# Substitutions in a minibinder against a Blastocatellia 3D domain

An aspartate on a target strand gave this site its character, offering a negative charge among loops rich in glycine and arginine. The target was a 3D domain-containing protein from Blastocatellia, possibly just one domain of it, and the binder was a 92-residue miniprotein. Nothing was measured at the bench: all structures and changes in binding came from computation.

Target sequence: MRTKAATTSSAAGSFTATAYCLRGRTAMGHGVRRGIIAADPRVLRLGSTVNLAGSGYTGSYLVSDTGGRIKGRKIDIWVPSCAEAKRFGRRTVQVN

Starting binder: MLTKEELIELGKELIKKARKIAKELLEKSGKFTKKARIKFAEEVYELQNELNPDIELRLWIQDGKYHVYIEDDETGEVYEVEGEDIDDLIYQ

Backbone model:
């Protein structure tokens, strides 16, 4: 049996989530769309896909973006309108 | 406490450094591969955090140009700067 802690302990679990609505492409050059998040690349590898659960945003997300505020166990979820981003506020989500 | 001019200069500095990083990566590998884009985004992340920890800087790409969102944490003031056109070999 391989140890789960070595593979996922820094990545899986609770994250603080916010949302953003910047249009265009991410720092990696991907066109923004639902299913994109910004993350700390030291915690969630750029180009990888993660699963979110909770807060009404359950699903699969591409780690494609960064931001100066997005450090450690924080993510920023792209949403298509700034009104939605404002309503999102700050929530805890589960990442796997 | 930074002035508006200093905040805008931070955003411009990020764009200048991002353009340099992208050009160096393109020159190293001959084309702007997925690996180069990941490295670019990682280096930009470091700059966004290191240039001034009290100022939120966030780089994105729009209409073939780098853009930077600038927010001063203490005042809540927000600015945006826009760079020159990105090299087509990089923007692809």
């Amino acid at each position: 049996m391989r140890t789960k802690a070595a593979t996922t302990s820094s990545a899986a679990g609770s994250f603080t989530a916010t949302a953003y609505c910047l249009r265009g492409r991410t720092a990696m050059g991907h066109g923004v769309r639902r299913g994109i998040i910004a993350a700390d690349p030291r915690v969630l590898r750029l180009g990888s896909t993660v699963n979110l659960a909770g807060s009404g945003y359950t699903g699969s997300y591409l780690v494609s973006d960064t931001g100066g505020r997005i450090k450690g166990r924080k993510i920023d979820i792209w949403v298509p309108s700034c009104a939605e981003a404002k309503r999102f506020g700050r929530r805890t989500v589960q990442v796997n | 406490m930074l002035t508006k001019e200093e905040l805008i200069e931070l955003g411009k500095e990020l764009i200048k450094k991002a353009r340099k990083i992208a050009k160096e990566l393109l020159e190293k590998s001959g084309k702007f591969t997925k690996k180069a884009r990941i490295k670019f985004a990682e280096e930009v992340y470091e700059l966004q955090n290191e240039l001034n920890p009290d100022i939120e800087l966030r780089l994105w790409i729009q209409d073939g140009k780098y853009h930077v969102y600038i927010e001063d944490d203490e005042t809540g003031e927000v600015y945006e700067v826009e760079g020159e056109d990105i090299d087509d070999l990089i923007y692809q």

In the starting model, the binder's second helix lay against target Ala27, Met28, Asp40 and Pro41. Its first strand ran past target Leu22 to Arg25 and reached Asp65 and that strand aspartate, Asp76. A binder loop met target Gly68 and Arg69. Each trial altered the working design, meaning the best one so far.

## Trial 1: R37V

R37V was predicted to be severely damaging. Binder Arg37, on the second helix, had only grazed target Met28 and Gly29, whereas valine packed against Met28. However, binder Tyr91 lost its packing and backbone hydrogen bond with target Arg25. Valine's β-branch suits helices poorly, which may have unsettled the binder.

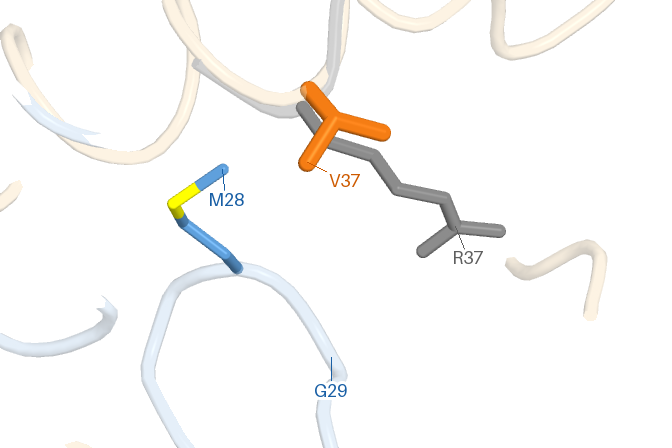
R37V near target Met28 and Gly29, with the old side chain gray, the new one orange and target residues blue. Here and below, any dashes link polar atoms that lie close in one sampled model; only those that persist from model to model count as bonds in the text.

## Trial 2: F40W+E42W+R58F+L59Y

This set was computed to be highly unfavorable, yielding no reliable binding pose. On the binder's helix, Phe40 had rested on target Ala27 and Glu42 on Pro41. On its strand, Leu59 had made little contact, while Arg58 formed salt bridges with target Asp65 and Asp76. Lost charge pairing or aromatic crowding could have been responsible.

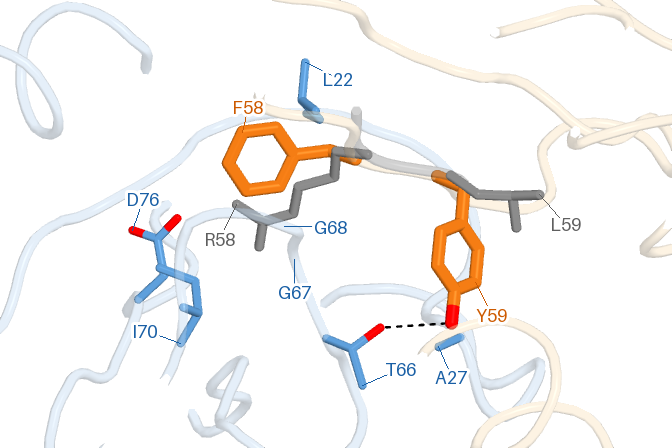
R58F and L59Y, with target residues including Leu22, Ala27, Thr66 and Asp76.

## Trial 3: F40P

F40P was predicted to be very damaging, and the binder could not be placed with confidence. The ring that had packed on target Ala27 was gone. Proline also lacks the backbone NH that a helix needs, so it probably distorted the second helix.

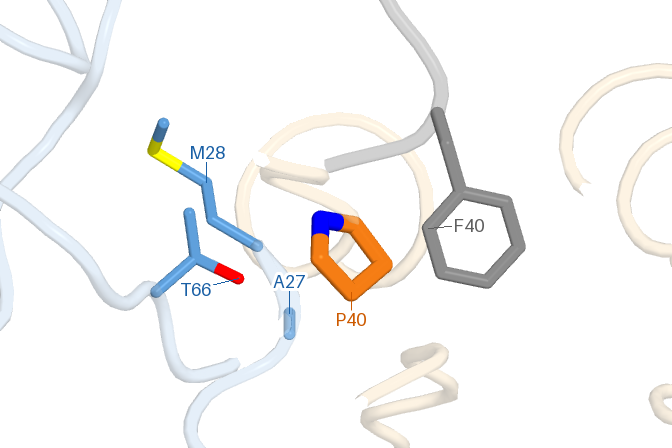
F40P laid onto the earlier design's pose, near target Ala27, Met28 and Thr66.

## Trial 4: I38A+Y45K+D54S+R58D

These substitutions were computed to be strongly unfavorable, again leaving the pose uncertain. Binder Ile38 had packed on target Met28, Tyr45 had hydrogen-bonded to target Asp40, and loop residue Asp54 had brushed target Arg69. Aspartate at binder position 58 would face the target's own aspartates. Repulsion was plausible, though no single change could be blamed.

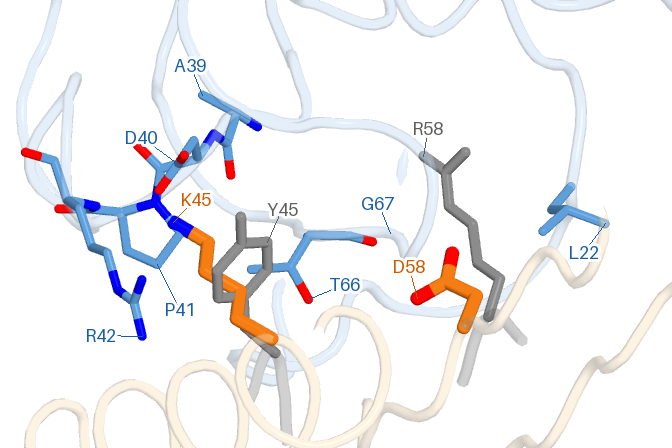
R58D and Y45K laid onto the earlier design's pose, near target Leu22, Asp40, Pro41 and Thr66.

## Trial 5: L89D

A heavily damaging effect was predicted for L89D. Neither side chain at this binder loop position touched the target consistently. Even so, binder Gln48 lost its packing on target Gly67, and binder Tyr91 its backbone bond to target Arg25. Leucine may have anchored the binder's tail in a way a charged residue could not.

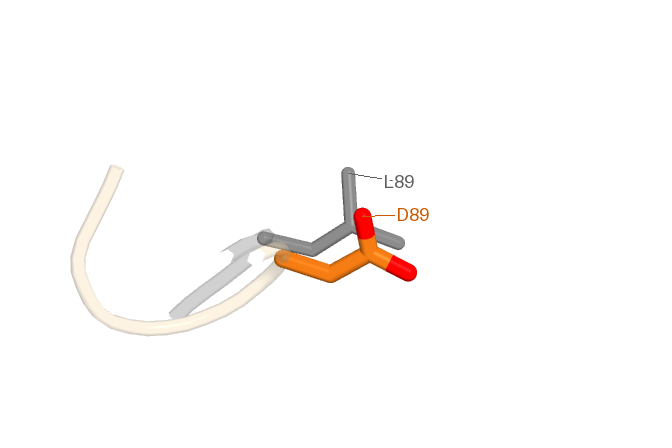
L89D, with no target residue close enough to be drawn.

## Trial 6: Q62K

Q62K was computed to be favorable and entered the working design. Lysine on the first strand, like glutamine before it, only skimmed target Arg23. Elsewhere, binder Tyr69 gained packing on target Leu22, and binder Arg58 gained packing on target Asp76 while losing its salt bridge to Asp65. Binder Asn49 slipped off target Gly68. These mixed shifts offered no clear explanation.

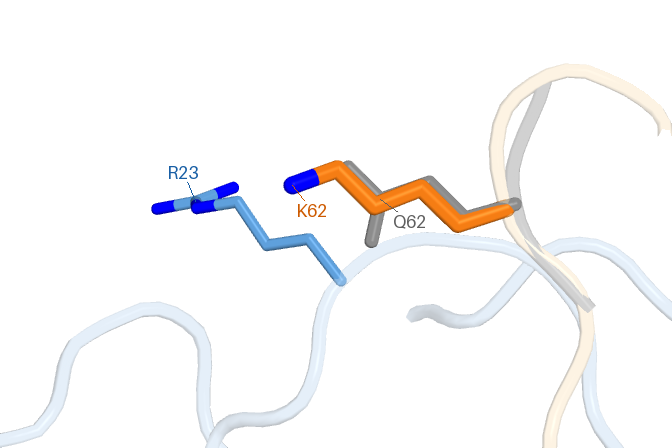
Q62K beside target Arg23.

## Trial 7: I55V

I55V was predicted to be tolerated, with no real gain, so isoleucine stayed. This binder loop position went from no stable contact to a light touch on target Arg69. Binder Arg58 traded its packing on target Asp76 for the salt bridge to Asp65. The missing methyl group apparently mattered little.

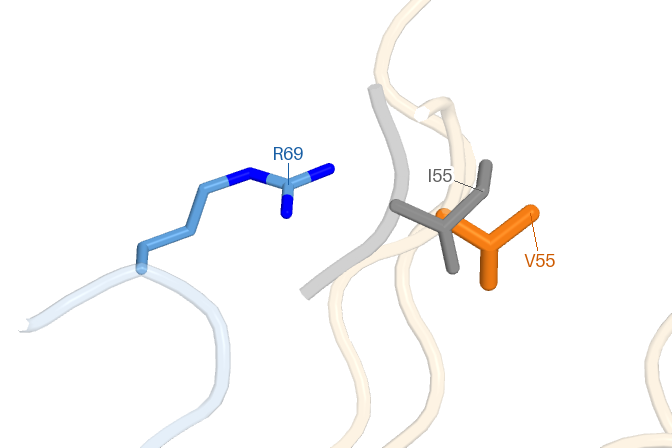
I55V beside target Arg69.

## Trial 8: I38R

I38R was computed to be neutral and was not kept. On the binder's helix, arginine preserved isoleucine's packing on target Met28 and also reached Leu46, but brought its charge close to target Arg45. The extra packing and the repulsion may have cancelled.

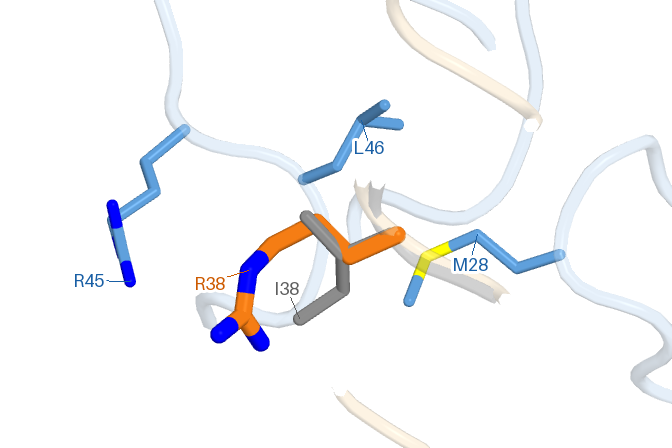
I38R among target Met28, Arg45 and Leu46.

## Trial 9: F40L

F40L was predicted to be sharply damaging. Binder Phe40 had only just touched target Ala27 in the working design, and leucine made no lasting contact. The pose shifted: despite new contacts elsewhere, binder Tyr45 stopped packing on target Asp40, and binder Gln48 lost its hydrogen bond to target Thr66. Since leucine favors helices, the ring itself probably helped position this helix.

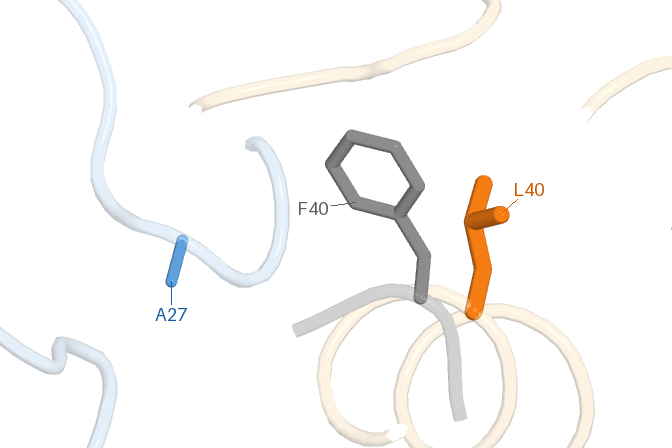
F40L near target Ala27.

## Trial 10: E56D

On its own, E56D was computed to be unfavorable. In the binder's loop, Glu56 had packed on target Arg69 while lying near the like-charged Asp76. Aspartate kept the packing, avoided that close approach and hydrogen-bonded to the backbone of target Gly68. These seemingly helpful changes did not account for the result.

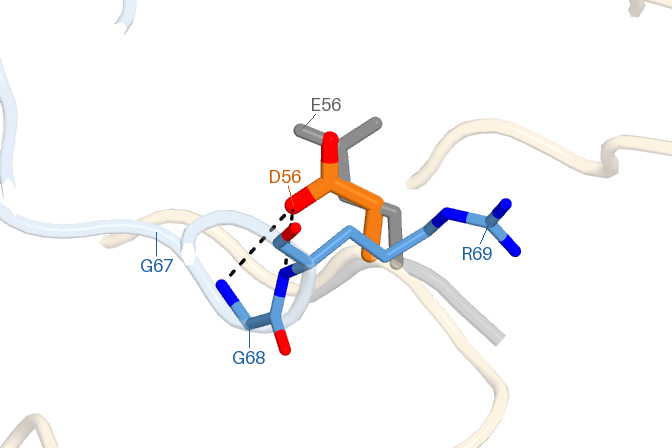
E56D beside target Gly67, Gly68 and Arg69.

## Trial 11: K34E

K34E was predicted to be advantageous and joined Q62K in the working design. Binder Lys34, on the second helix, had no persistent target contact, while glutamate lightly touched target Met28 and His30. Binder Asn49 also regained its packing on target Gly68. A negative charge may have suited this arginine-rich target, or stabilized the start of the helix.

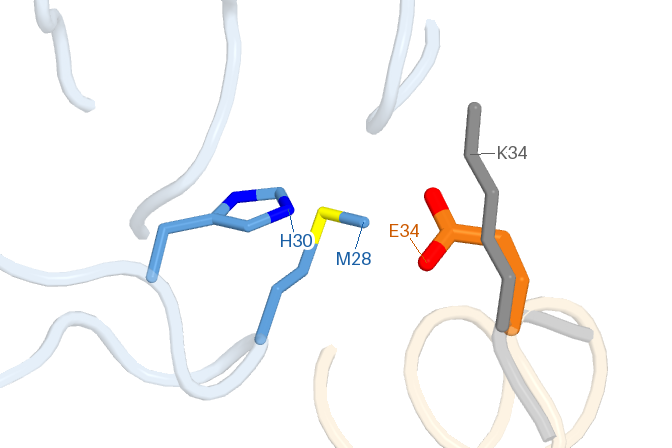
K34E near target Met28 and His30.

## Trial 12: R58V

A large unfavorable change was computed for R58V. From the binder's strand, Arg58 had packed on target Tyr20, Leu22 and Gly67, hydrogen-bonded to the Thr66 backbone and paired with Asp76. Valine merely grazed Leu22, Thr66 and Gly67. This lone substitution suggested that the position needed arginine's reach and positive, hydrogen-bonding tip.

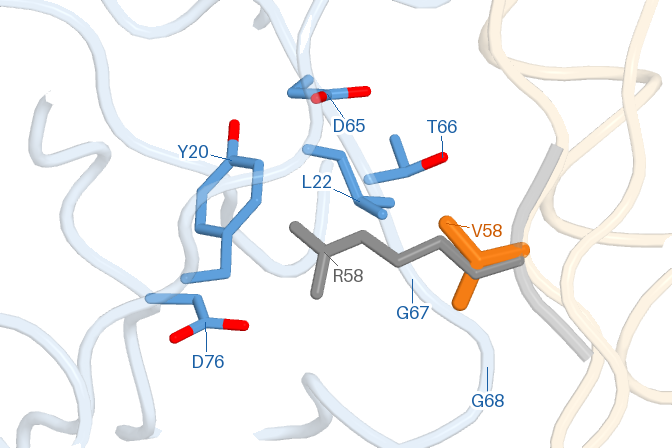
R58V, with target residues including Tyr20, Leu22, Asp65, Thr66 and Asp76.

## Trial 13: R58L+L59I+W60F+Y91M

This combination was predicted to be deeply damaging. On the binder's strand, Leu58 retained only the packing on target Leu22, and Ile59 made no regular contact. Phe60 also packed on Leu22 but lacked tryptophan's hydrogen bond to the target Arg23 backbone. In the tail, Met91 kept just the backbone bond to target Arg25. Given trial 12, losing binder Arg58 was the likeliest cause, though it was not isolated here.

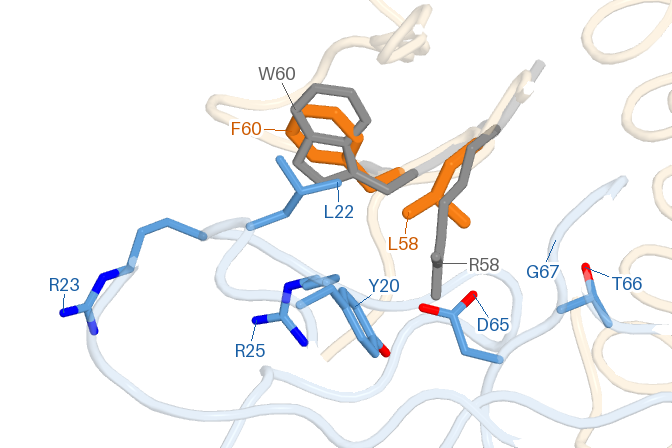
R58L and W60F, with target residues including Tyr20, Leu22, Arg23 and Asp65.

## Trial 14: T33D

T33D was computed to make no appreciable difference, and threonine was retained. Neither residue at this binder loop position held a target contact, so the added charge had no evident partner.

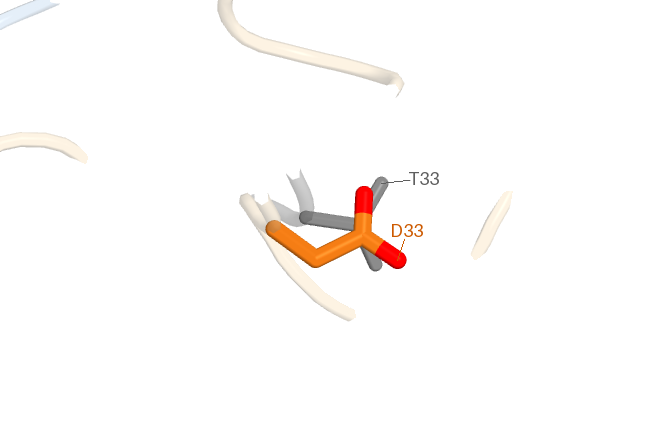
T33D, with no target residue within drawing range.

## Trial 15: N49Q+E56D+W60F+Y91F

Together, these substitutions were predicted to be advantageous, and all were carried forward. Binder Phe60 gave up tryptophan's bond to target Arg23 and spread its packing from Leu22 to Tyr20, Gly24, Thr26, Val32 and Asp65. The smaller ring may have seated more deeply. Binder Phe91 kept the backbone bond to target Arg25, exchanging its side-chain contacts there for packing on Ala27 and Gly29.

On the helix, binder Gln49 left target Lys71 and hydrogen-bonded to the Gly68 backbone, while binder Asp56 bonded to the backbones of target Gly68 and Arg69. The credit belonged to the whole set, since E56D had been unfavorable alone and W60F had not made these broad contacts in trial 13.

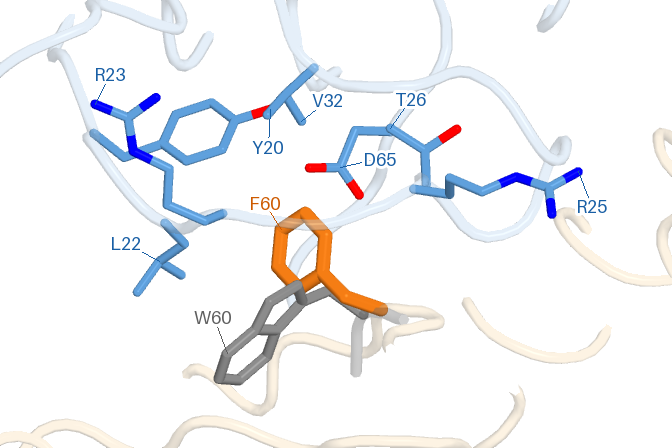
W60F among target Tyr20, Leu22, Arg23, Arg25, Thr26, Val32 and Asp65.

## Trial 16: E42D+D54N+I55T+I61F

This group was computed to be unfavorable. On the binder's strand, Phe61 preserved isoleucine's backbone bond to target Arg25 and added packing on Thr26 and Ala27, but neighboring Phe60 lost contact with target Tyr20 and Asp65. Binder Asn54 lacked aspartate's backbone bond to target Arg69, while positions 42 and 55 remained peripheral. The new ring may have displaced its neighbor, although the changes were not separated.

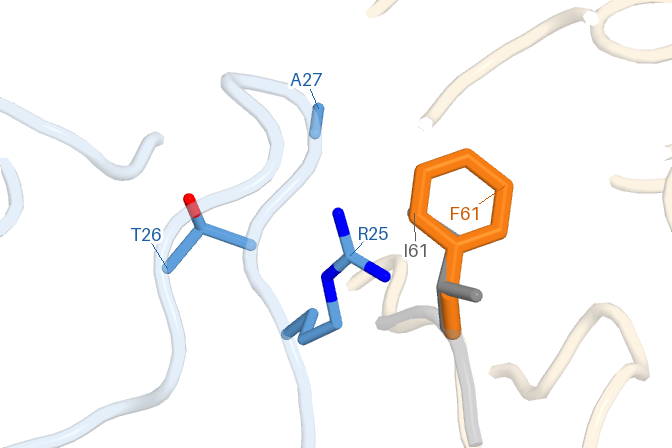
I61F beside target Arg25, Thr26 and Ala27.

## Trial 17: Y45W+D54F+D56Y+Y69D

These substitutions were predicted to be damaging. Binder Trp45 kept tyrosine's packing and reached target Ile70 and Lys71, but lost the hydrogen bond to target Asp40. In the binder's loop, Phe54 and Tyr56 gave up the aspartates' hydrogen bonds to the target's Gly68–Arg69 segment. On the second strand, binder Asp69 lost tyrosine's packing on target Leu22. These losses apparently outweighed the gains, which included a salt bridge from binder Glu71 to target Arg69.

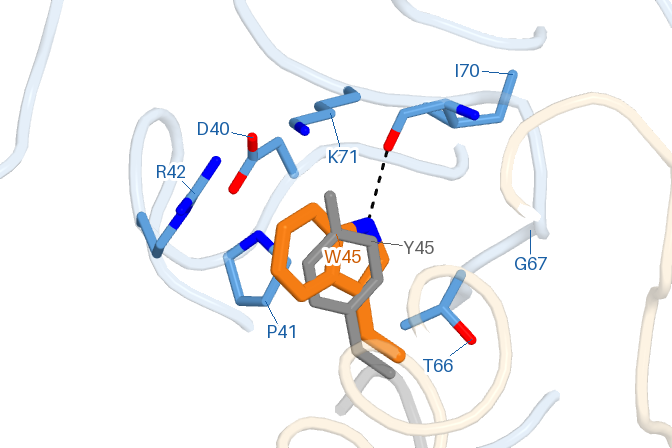
Y45W, with target residues including Asp40, Pro41, Arg42, Ile70 and Lys71.

## The final design

The best design came from trial 15 and carried K34E+N49Q+E56D+W60F+Q62K+Y91F. It was predicted to bind far better than the starting design, with a confidently modelled interface.

Final binder: MLTKEELIELGKELIKKARKIAKELLEKSGKFTEKARIKFAEEVYELQQELNPDIDLRLFIKDGKYHVYIEDDETGEVYEVEGEDIDDLIFQ

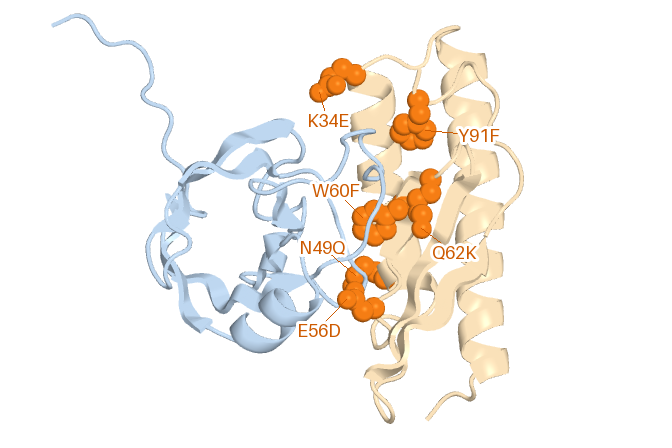
The whole final complex, with the target pale blue, the binder pale orange and side chains that differ from the start as orange spheres.

## What this target wants from a binder

The predictions favored arginine at binder position 58, reaching target Asp65 and Asp76 and the Thr66 backbone. Every variant that replaced it fared far worse. Beside it, they favored Phe60 in the patch around target Tyr20, Leu22 and Val32, in company with Gln49, Asp56 and Phe91. Backbone hydrogen bonds from binder Leu57 to target Gly68, and from binder Ile61 and Phe91 to target Arg25, held the strand and tail against the target's loops.

On the binder's helix, the preferred arrangement had aromatic Phe40 by target Ala27, Tyr45 bonding to target Asp40, and polar Gln48 bonding to target Thr66. At the margins, Glu34 and Lys62 each helped, while binder positions 33, 38 and 55 accepted the substitutions tried singly.

The predictions argued against valine at binder position 37, proline or leucine at 40, and aspartate at 89, even though those positions had little target contact. They also disfavored added aromatic bulk in combinations that sacrificed hydrogen bonds or salt bridges.